The target is the preprotein translocase subunit SecB from Thermoproteaceae.

Target sequence: MSLAGIRFDYIHAERVASPPPNTPLQLQMNYQIEADRAVRRGNVLELPFALALTTNPNAVTLTIRGVAVIQGEVDPRNLPPHIAVPLMQMAMFEASLILRELGMPPPIYIQQGGGPQQQQQTRYF

Starting binder sequence: GEITIYVRIKDSGIEVEVTIRIDDDNRISWLNIDIRAPGKDSKLLRRIFRGAGEVVSSYRPEENLEEAIREKVRSVIEEN

Predicted structure:
Amino acid sequence: MSLAGIRFDYIHAERVASPPPNTPLQLQMNYQIEADRAVRRGNVLELPFALALTTNPNAVTLTIRGVAVIQGEVDPRNLPPHIAVPLMQMAMFEASLILRELGMPPPIYIQQGGGPQQQQQTRYF
Amino acid sequence: GEITIYVRIKDSGIEVEVTIRIDDDNRISWLNIDIRAPGKDSKLLRRIFRGAGEVVSSYRPEENLEEAIREKVRSVIEEN
Repeated sequence: MSLAGIRFDYIHAERVASPPPNTPLQLQMNYQIEADRAVRRGNVLELPFALALTTNPNAVTLTIRGVAVIQGEVDPRNLPPHIAVPLMQMAMFEASLILRELGMPPPIYIQQGGGPQQQQQTRYF
Repeated sequence: GEITIYVRIKDSGIEVEVTIRIDDDNRISWLNIDIRAPGKDSKLLRRIFRGAGEVVSSYRPEENLEEAIREKVRSVIEEN
């Protein structure tokens, strides 16, 4: 079984007035596998996921919904690490590119994660 | 006072909504971009996002910002 790729179906991006320049922003992230909405099509599992990023103080909000394409037999509620870790890393990497387009500099620290649902905090300078 | 600009594009199964607030100093005080494109890859969504952002960042008060965003987004969609 292998992760064939991901696609995004939806992006919501919002930017408000930045806080004062000497105020650091902390990034909060919530990542969720939507196993209840998984669809098996033969040897392929289409597994929805959602990634939400917010800053503290509130200046940026980013929500991404997408689908992971997994080949082979896998339980969507119990992903093995060789699927779960790359999926999260790919989703976070793609999200970081979108944050850059919002005018946020890339001091975003992508934490290695093993679970289908994980919350992280990152600080902007 | 503050001006709000709203643009909605539906083309080729892709929906893009852009909302912009512009303050009295002609600065963008708030920006929202929503993109819905079921079945498309993330590269297309990022290109749409970048295109809309480029138009917004080059905004001039005399120009029709709504039409400029619409033309740019449709151009990006047609290139893919």

All structures and binding effects described here are computed, and only experiments could confirm them.

The first candidate carries N32D. In the binder's third strand, N32 only grazes target residues H12, A13 and E14. Relative to the starting design, the substitution leaves the predicted association essentially unchanged and is not kept. D32 lies against H12 and hydrogen-bonds to it, but binder D34 loses its own bond to that histidine, and the new carboxylate sits near the like charge of E14. Gains and costs probably cancel.

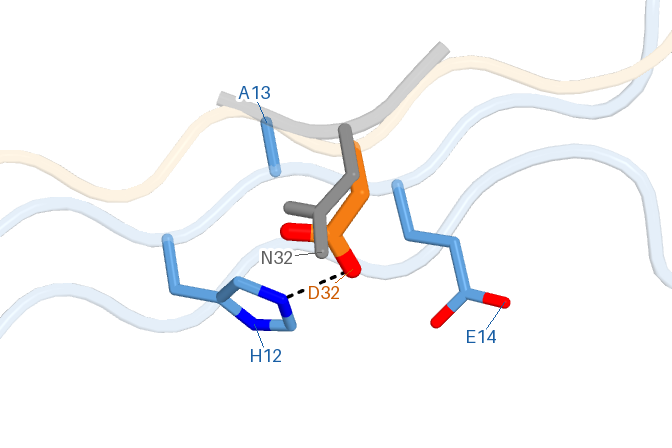
Binder substitution N32D beside target H12, A13 and E14, with the old side chain in gray, the new one in orange and target residues in blue. In every panel, a dashed line is a polar contact in that particular model; the text follows the consensus of the predictions, so the two can differ.

P38S changes a binder loop proline that lightly touches target D9. In this model, the substitution appears to leave the binder far worse at binding, and it is dropped. The variant cannot be placed reliably on the target. So faint an original contact does not explain so large an effect.

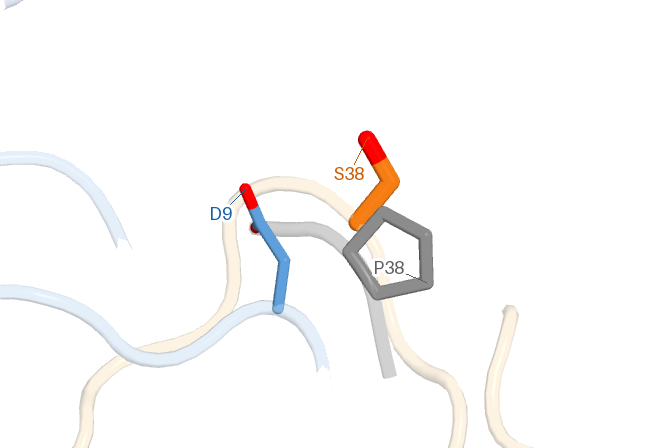
Binder substitution P38S near target D9.

Next comes L31I/D34N/R50K. Binder L31 pairs its backbone with target R15, D34 hydrogen-bonds to target Y10 and H12, and R50, in the first helix, forms a salt bridge with target E101. One would expect this variant to bind much more weakly than the working design, which stays in place. I31 and N34 preserve the earlier contacts, while K50 touches E101 without the salt bridge. That loss may contribute, but the three effects cannot be separated.

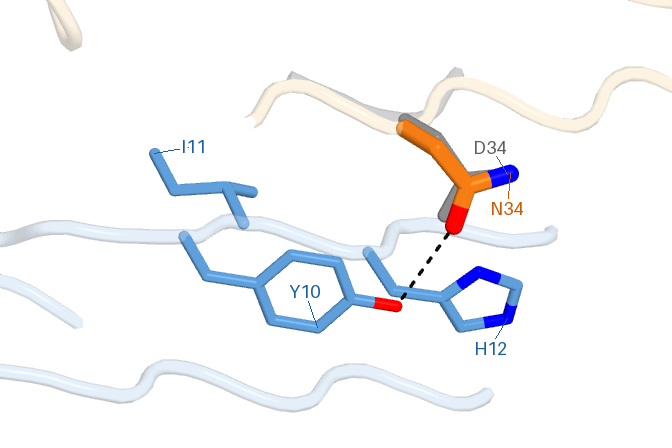
Binder substitution D34N with target Y10, I11 and H12.

I35L alters a binder strand residue whose backbone pairs with target I11. Incorporating it is predicted to reduce affinity sharply, so I35 stays. The pairing survives, and both L35 and binder F49 gain side-chain contact with I11, so the contacts do not account for the decline. Isoleucine's β-branched shape may simply suit this strand better.

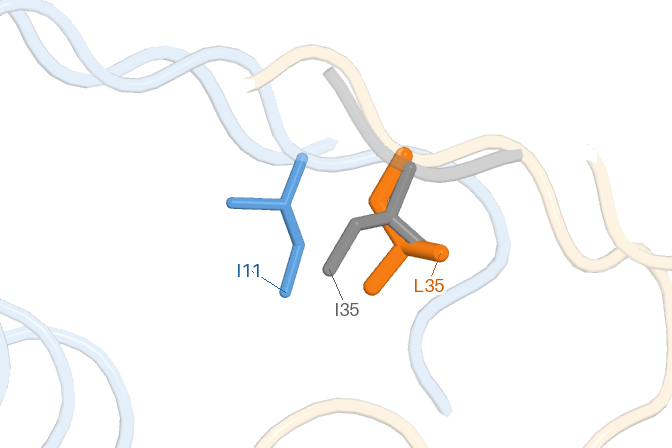
Binder substitution I35L beside target I11.

G39E places a side chain on a binder loop residue that hydrogen-bonds through its backbone to target D9. The modelled association becomes much weaker, and the candidate is discarded. E39 makes no lasting contact with the target. The loop may need glycine's flexibility, and an added negative charge could be unwelcome near D9.

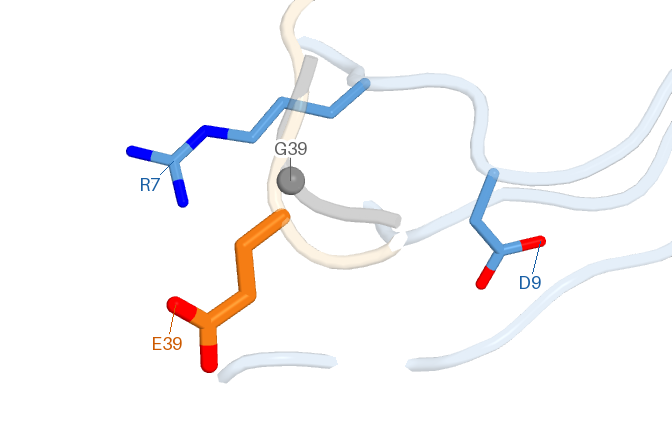
Binder substitution G39E near target R7 and D9.

S42I/R46M/R50K alters the binder's first helix. S42 rests against target F8, R46 touches target L97 and I98 and forms a salt bridge with E94, and R50 pairs with target E101. The model suggests a far poorer binder, which is not retained. It docks differently, with I42 making no persistent contact, M46 meeting target M92 and P107, and K50 brushing target M88 and Q89. Together the substitutions seem to undo the helix's fit to its original site.

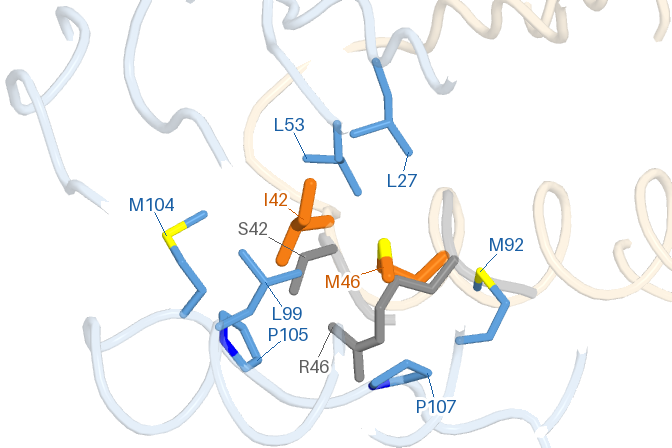
Binder substitutions R46M and S42I, with the old binder overlaid on the new pose, near target residues including M92, M104, P105 and P107.

N32L returns to the binder asparagine that grazes target H12, A13 and E14. This variant is expected to bind more tightly, and it becomes the working design. L32 lies against H12 and E14, probably covering the histidine ring and the glutamate's methylenes without the repulsion that aspartate brings. Elsewhere, binder S42 gains a hydrogen bond to the backbone of target F8, R46 reaches F8, and D34 shifts its close contact from target H12 to Y10. Binder G39 gives up its bond to target D9, which therefore seems dispensable.

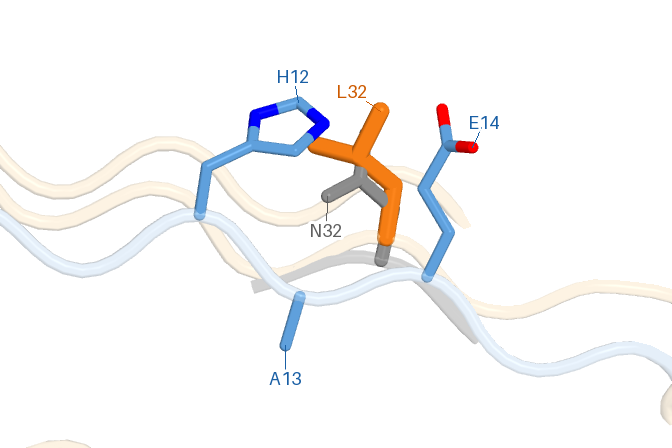
Binder substitution N32L with target H12, A13 and E14.

In L31A/I35Q/L45V, binder L31 and I35 pair with the backbone of target R15 and I11, while helix residue L45 covers target F8 through I11. The combination is predicted to cut affinity severely and is rejected. No dependable complex emerges. Shrinking two nonpolar side chains and making a third polar could weaken the support for both strand and helix, though no single substitution can be blamed.

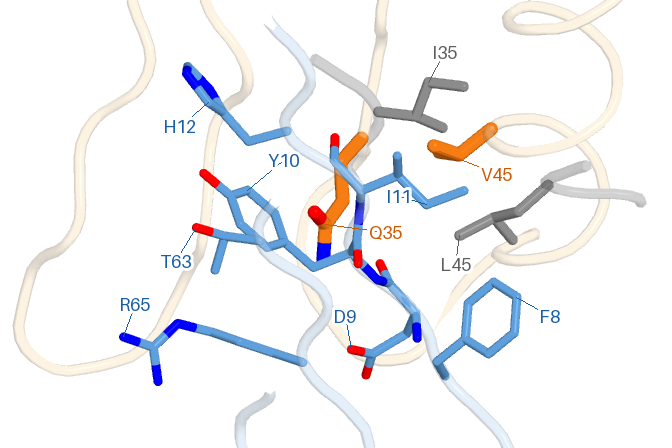
Binder substitutions L45V and I35Q, overlaid on the earlier design's pose, near target F8 through H12, T63 and R65.

R36Y replaces a binder strand arginine that lies against target Y10. Relative to the working design, the computed association is greatly weakened, so R36 remains. The variant's position on the target is uncertain. A rigid ring may be unable to follow Y10 as the flexible arginine does, and it also removes a positive charge near target D9.

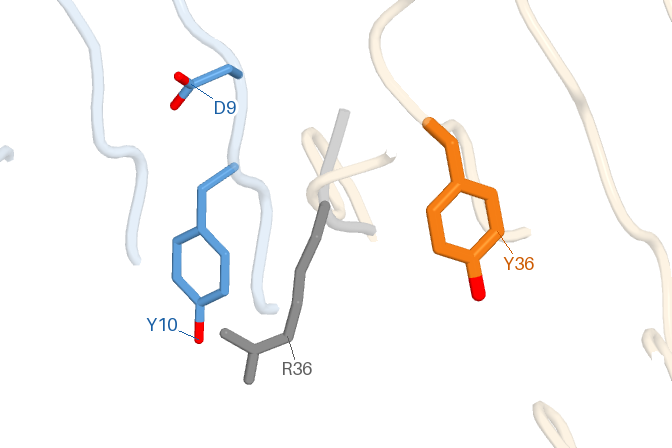
Binder substitution R36Y, overlaid on the earlier design's pose, beside target D9 and Y10.

D34N/I35L/A37F involves binder D34, which hydrogen-bonds to target Y10 and H12, and binder I35 and A37, which pair with the backbone of target I11 and D9. In the model this binder appears much worse at binding, and it is set aside. No credible docking arrangement is found. I35L is already damaging alone in the starting design and may be responsible here too, leaving the other two effects unknown.

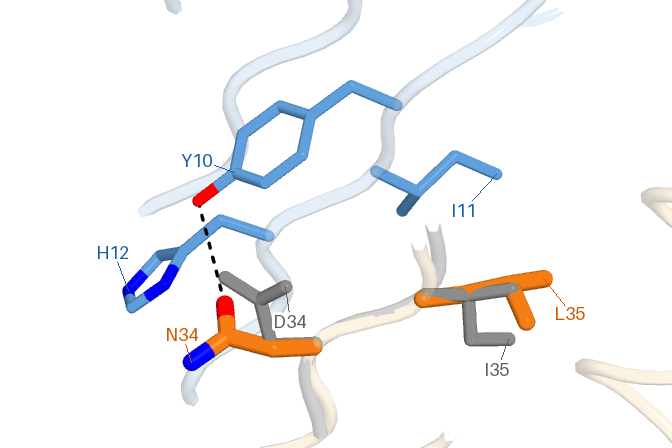
Binder substitutions D34N and I35L with target Y10, I11 and H12.

D34R reverses the charge of the binder residue bonded to target Y10 and H12. One would expect about equally tight binding, and the working design keeps D34. R34 still lies against Y10 and hydrogen-bonds to H12, although binder W30 loses touch with target V16, and binder L45 with Y10. Negative charge does not appear essential at position 34.

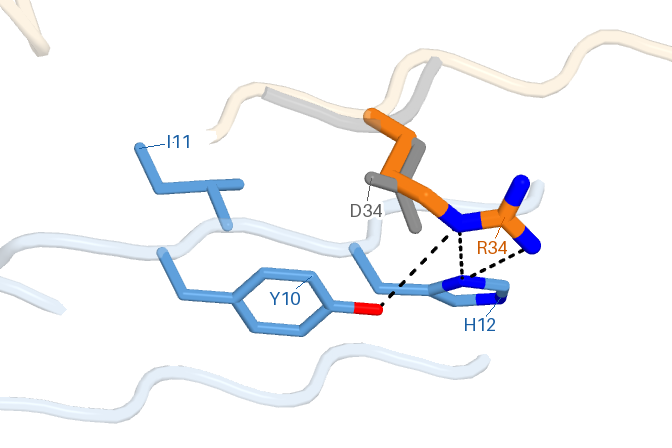
Binder substitution D34R with target Y10, I11 and H12.

W30Y/K43R/G53V combines a change at binder W30, which covers target E14 and V16, with two at helix positions that have no regular target contact. Incorporating the set is predicted to boost affinity, and all three enter the working design. Y30 keeps both contacts and restores a hydrogen bond to E14 that W30 makes in the starting design. R43 stays clear of the target, and V53 just reaches target E101. The tyrosine hydroxyl may help, as may replacing a glycine within a helix, but the credit belongs to the group.

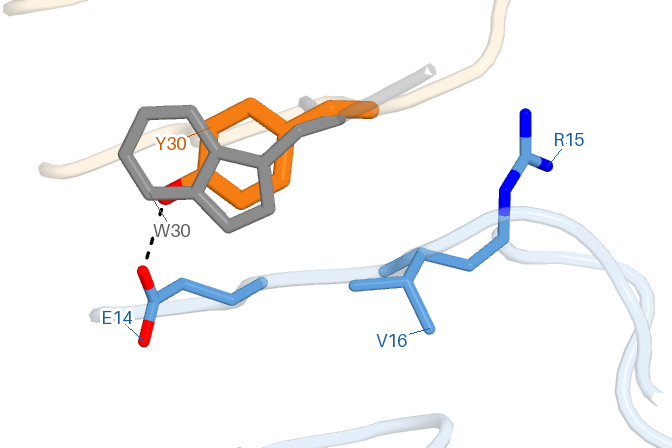
Binder substitution W30Y beside target E14, R15 and V16.

D34G removes the binder side chain that bonds to target Y10 and H12. This weakens the predicted association and is not carried forward. G34 only skims target I11 and H12, and binder R46 loses contact with target F8. Since arginine is tolerated here, the likely costs are the missing side-chain contacts and glycine's poor strand propensity, rather than the lost charge.

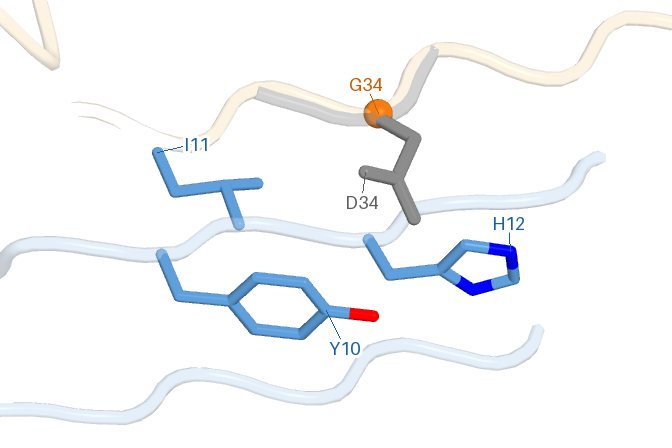
Binder substitution D34G with target Y10, I11 and H12.

R46P replaces the binder helix residue that touches target F8 and forms a salt bridge with E94. The binder appears no better or worse at binding in this model, and R46 is retained. P46 sits against both F8 and E94. Although proline often strains a helix, its compact ring seems to fit here, suggesting that the salt bridge is replaceable.

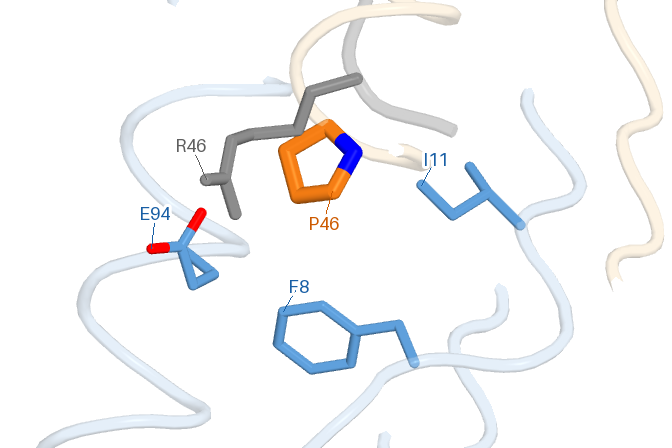
Binder substitution R46P among target F8, I11 and E94.

Y30H/L32F/D34W changes one face of the binder strand. Y30 contacts target E14 and V16, L32 contacts target H12 and E14, and D34 bonds to target Y10 and H12. The variant is expected to bind more weakly than the working design and is passed over. H30 keeps the hydrogen bond to E14 but misses V16, and F32 touches only H12. W34 lies against Y10 and H12 but bonds only to Y10. This row of rings seems to fit less well, though the individual effects are unresolved.

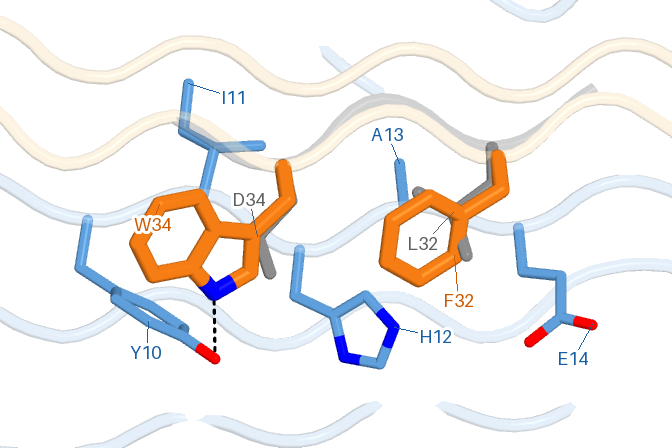
Binder substitutions D34W and L32F along target Y10 through E14.

In L31K/P38N/S42P, binder L31 pairs with the backbone of target R15, P38 grazes target D9, and S42 touches and hydrogen-bonds to target F8. Predicted affinity is about the same, and the set is not adopted. K31 and N38 preserve the old contacts, while P42 spreads across target I6, R7, F8 and E94. Binder G39 and K40 gain backbone bonds to D9 and F8, but binder L45 loses contact with target D9 and Y10, and R46 with F8. The changes probably balance, and in this setting position 38 need not be proline.

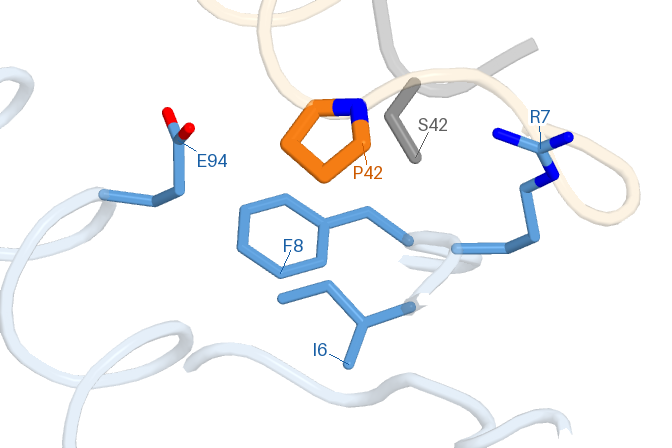
Binder substitution S42P with target I6, R7, F8 and E94.

L45I exchanges the binder leucine covering target F8 through I11 for its isomer. The computed association is essentially unaltered, so L45 stays. I45 touches the same residues, suggesting that this site accepts either branching pattern in a nonpolar side chain of this size.

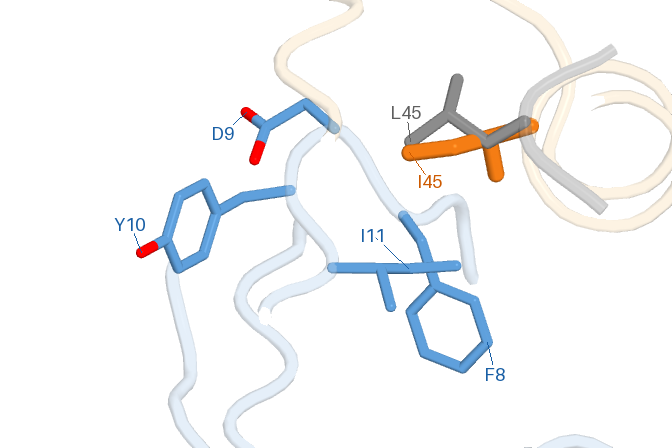
Binder substitution L45I against target F8, D9, Y10 and I11.

L31Y/D34L/R50Y changes the binder residues that pair with the backbone of target R15, hydrogen-bond to target Y10 and H12, and form a salt bridge with target E101, respectively. The modelled binder appears to bind about as well as before, and the working design stands. Y31 adds side-chain contact with target R15 and L102, L34 lies against Y10 and H12, and Y50 rests on E101. Binder V53 also settles against E101, while R46 leaves target F8. Added nonpolar contact may compensate for the lost polar interactions.

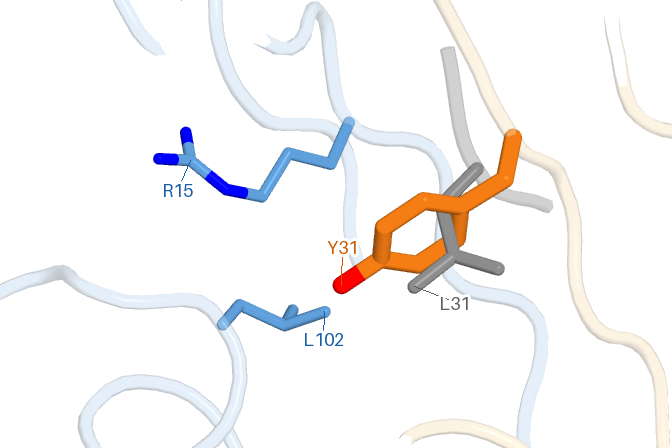
Binder substitution L31Y beside target R15 and L102.

The best design overall carries W30Y/N32L/K43R/G53V. It is predicted to bind far better than the starting design, with a confidently modelled interface.

Final binder sequence: GEITIYVRIKDSGIEVEVTIRIDDDNRISYLLIDIRAPGKDSRLLRRIFRGAVEVVSSYRPEENLEEAIREKVRSVIEEN

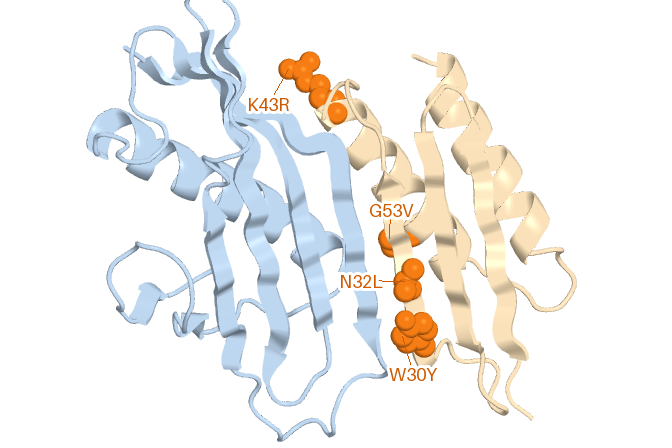
The whole final complex, with the target in pale blue, the binder in pale orange and the side chains that differ from the start as orange spheres.

For this target, the predictions favor a binder strand that pairs through the backbone of S29, L31, I33, I35 and A37 with target A17, R15, A13, I11 and D9. Along it, they favor leucine at 32 over target H12 and E14, the only gain traced to a single substitution, along with isoleucine at 35 and arginine at 36. Tyrosine at 30, adopted together with R43 and V53, suits target E14 and V16. Position 34 does best with a side chain that reaches target Y10 and H12, though it need not be acidic.

On the binder helix, the predictions favor keeping leucine or isoleucine at 45 against target F8 through I11. F49, which is never varied, occupies the nonpolar patch of target I11, A13, I98 and L102. Serine at 42 and arginines at 46 and 50 serve target F8, E94 and E101, though each salt bridge can be traded for other contacts in some settings. The models argue against D34G, I35L, R36Y, P38S and G39E, and against the combined changes that crowd the strand with rings or pare down its nonpolar support.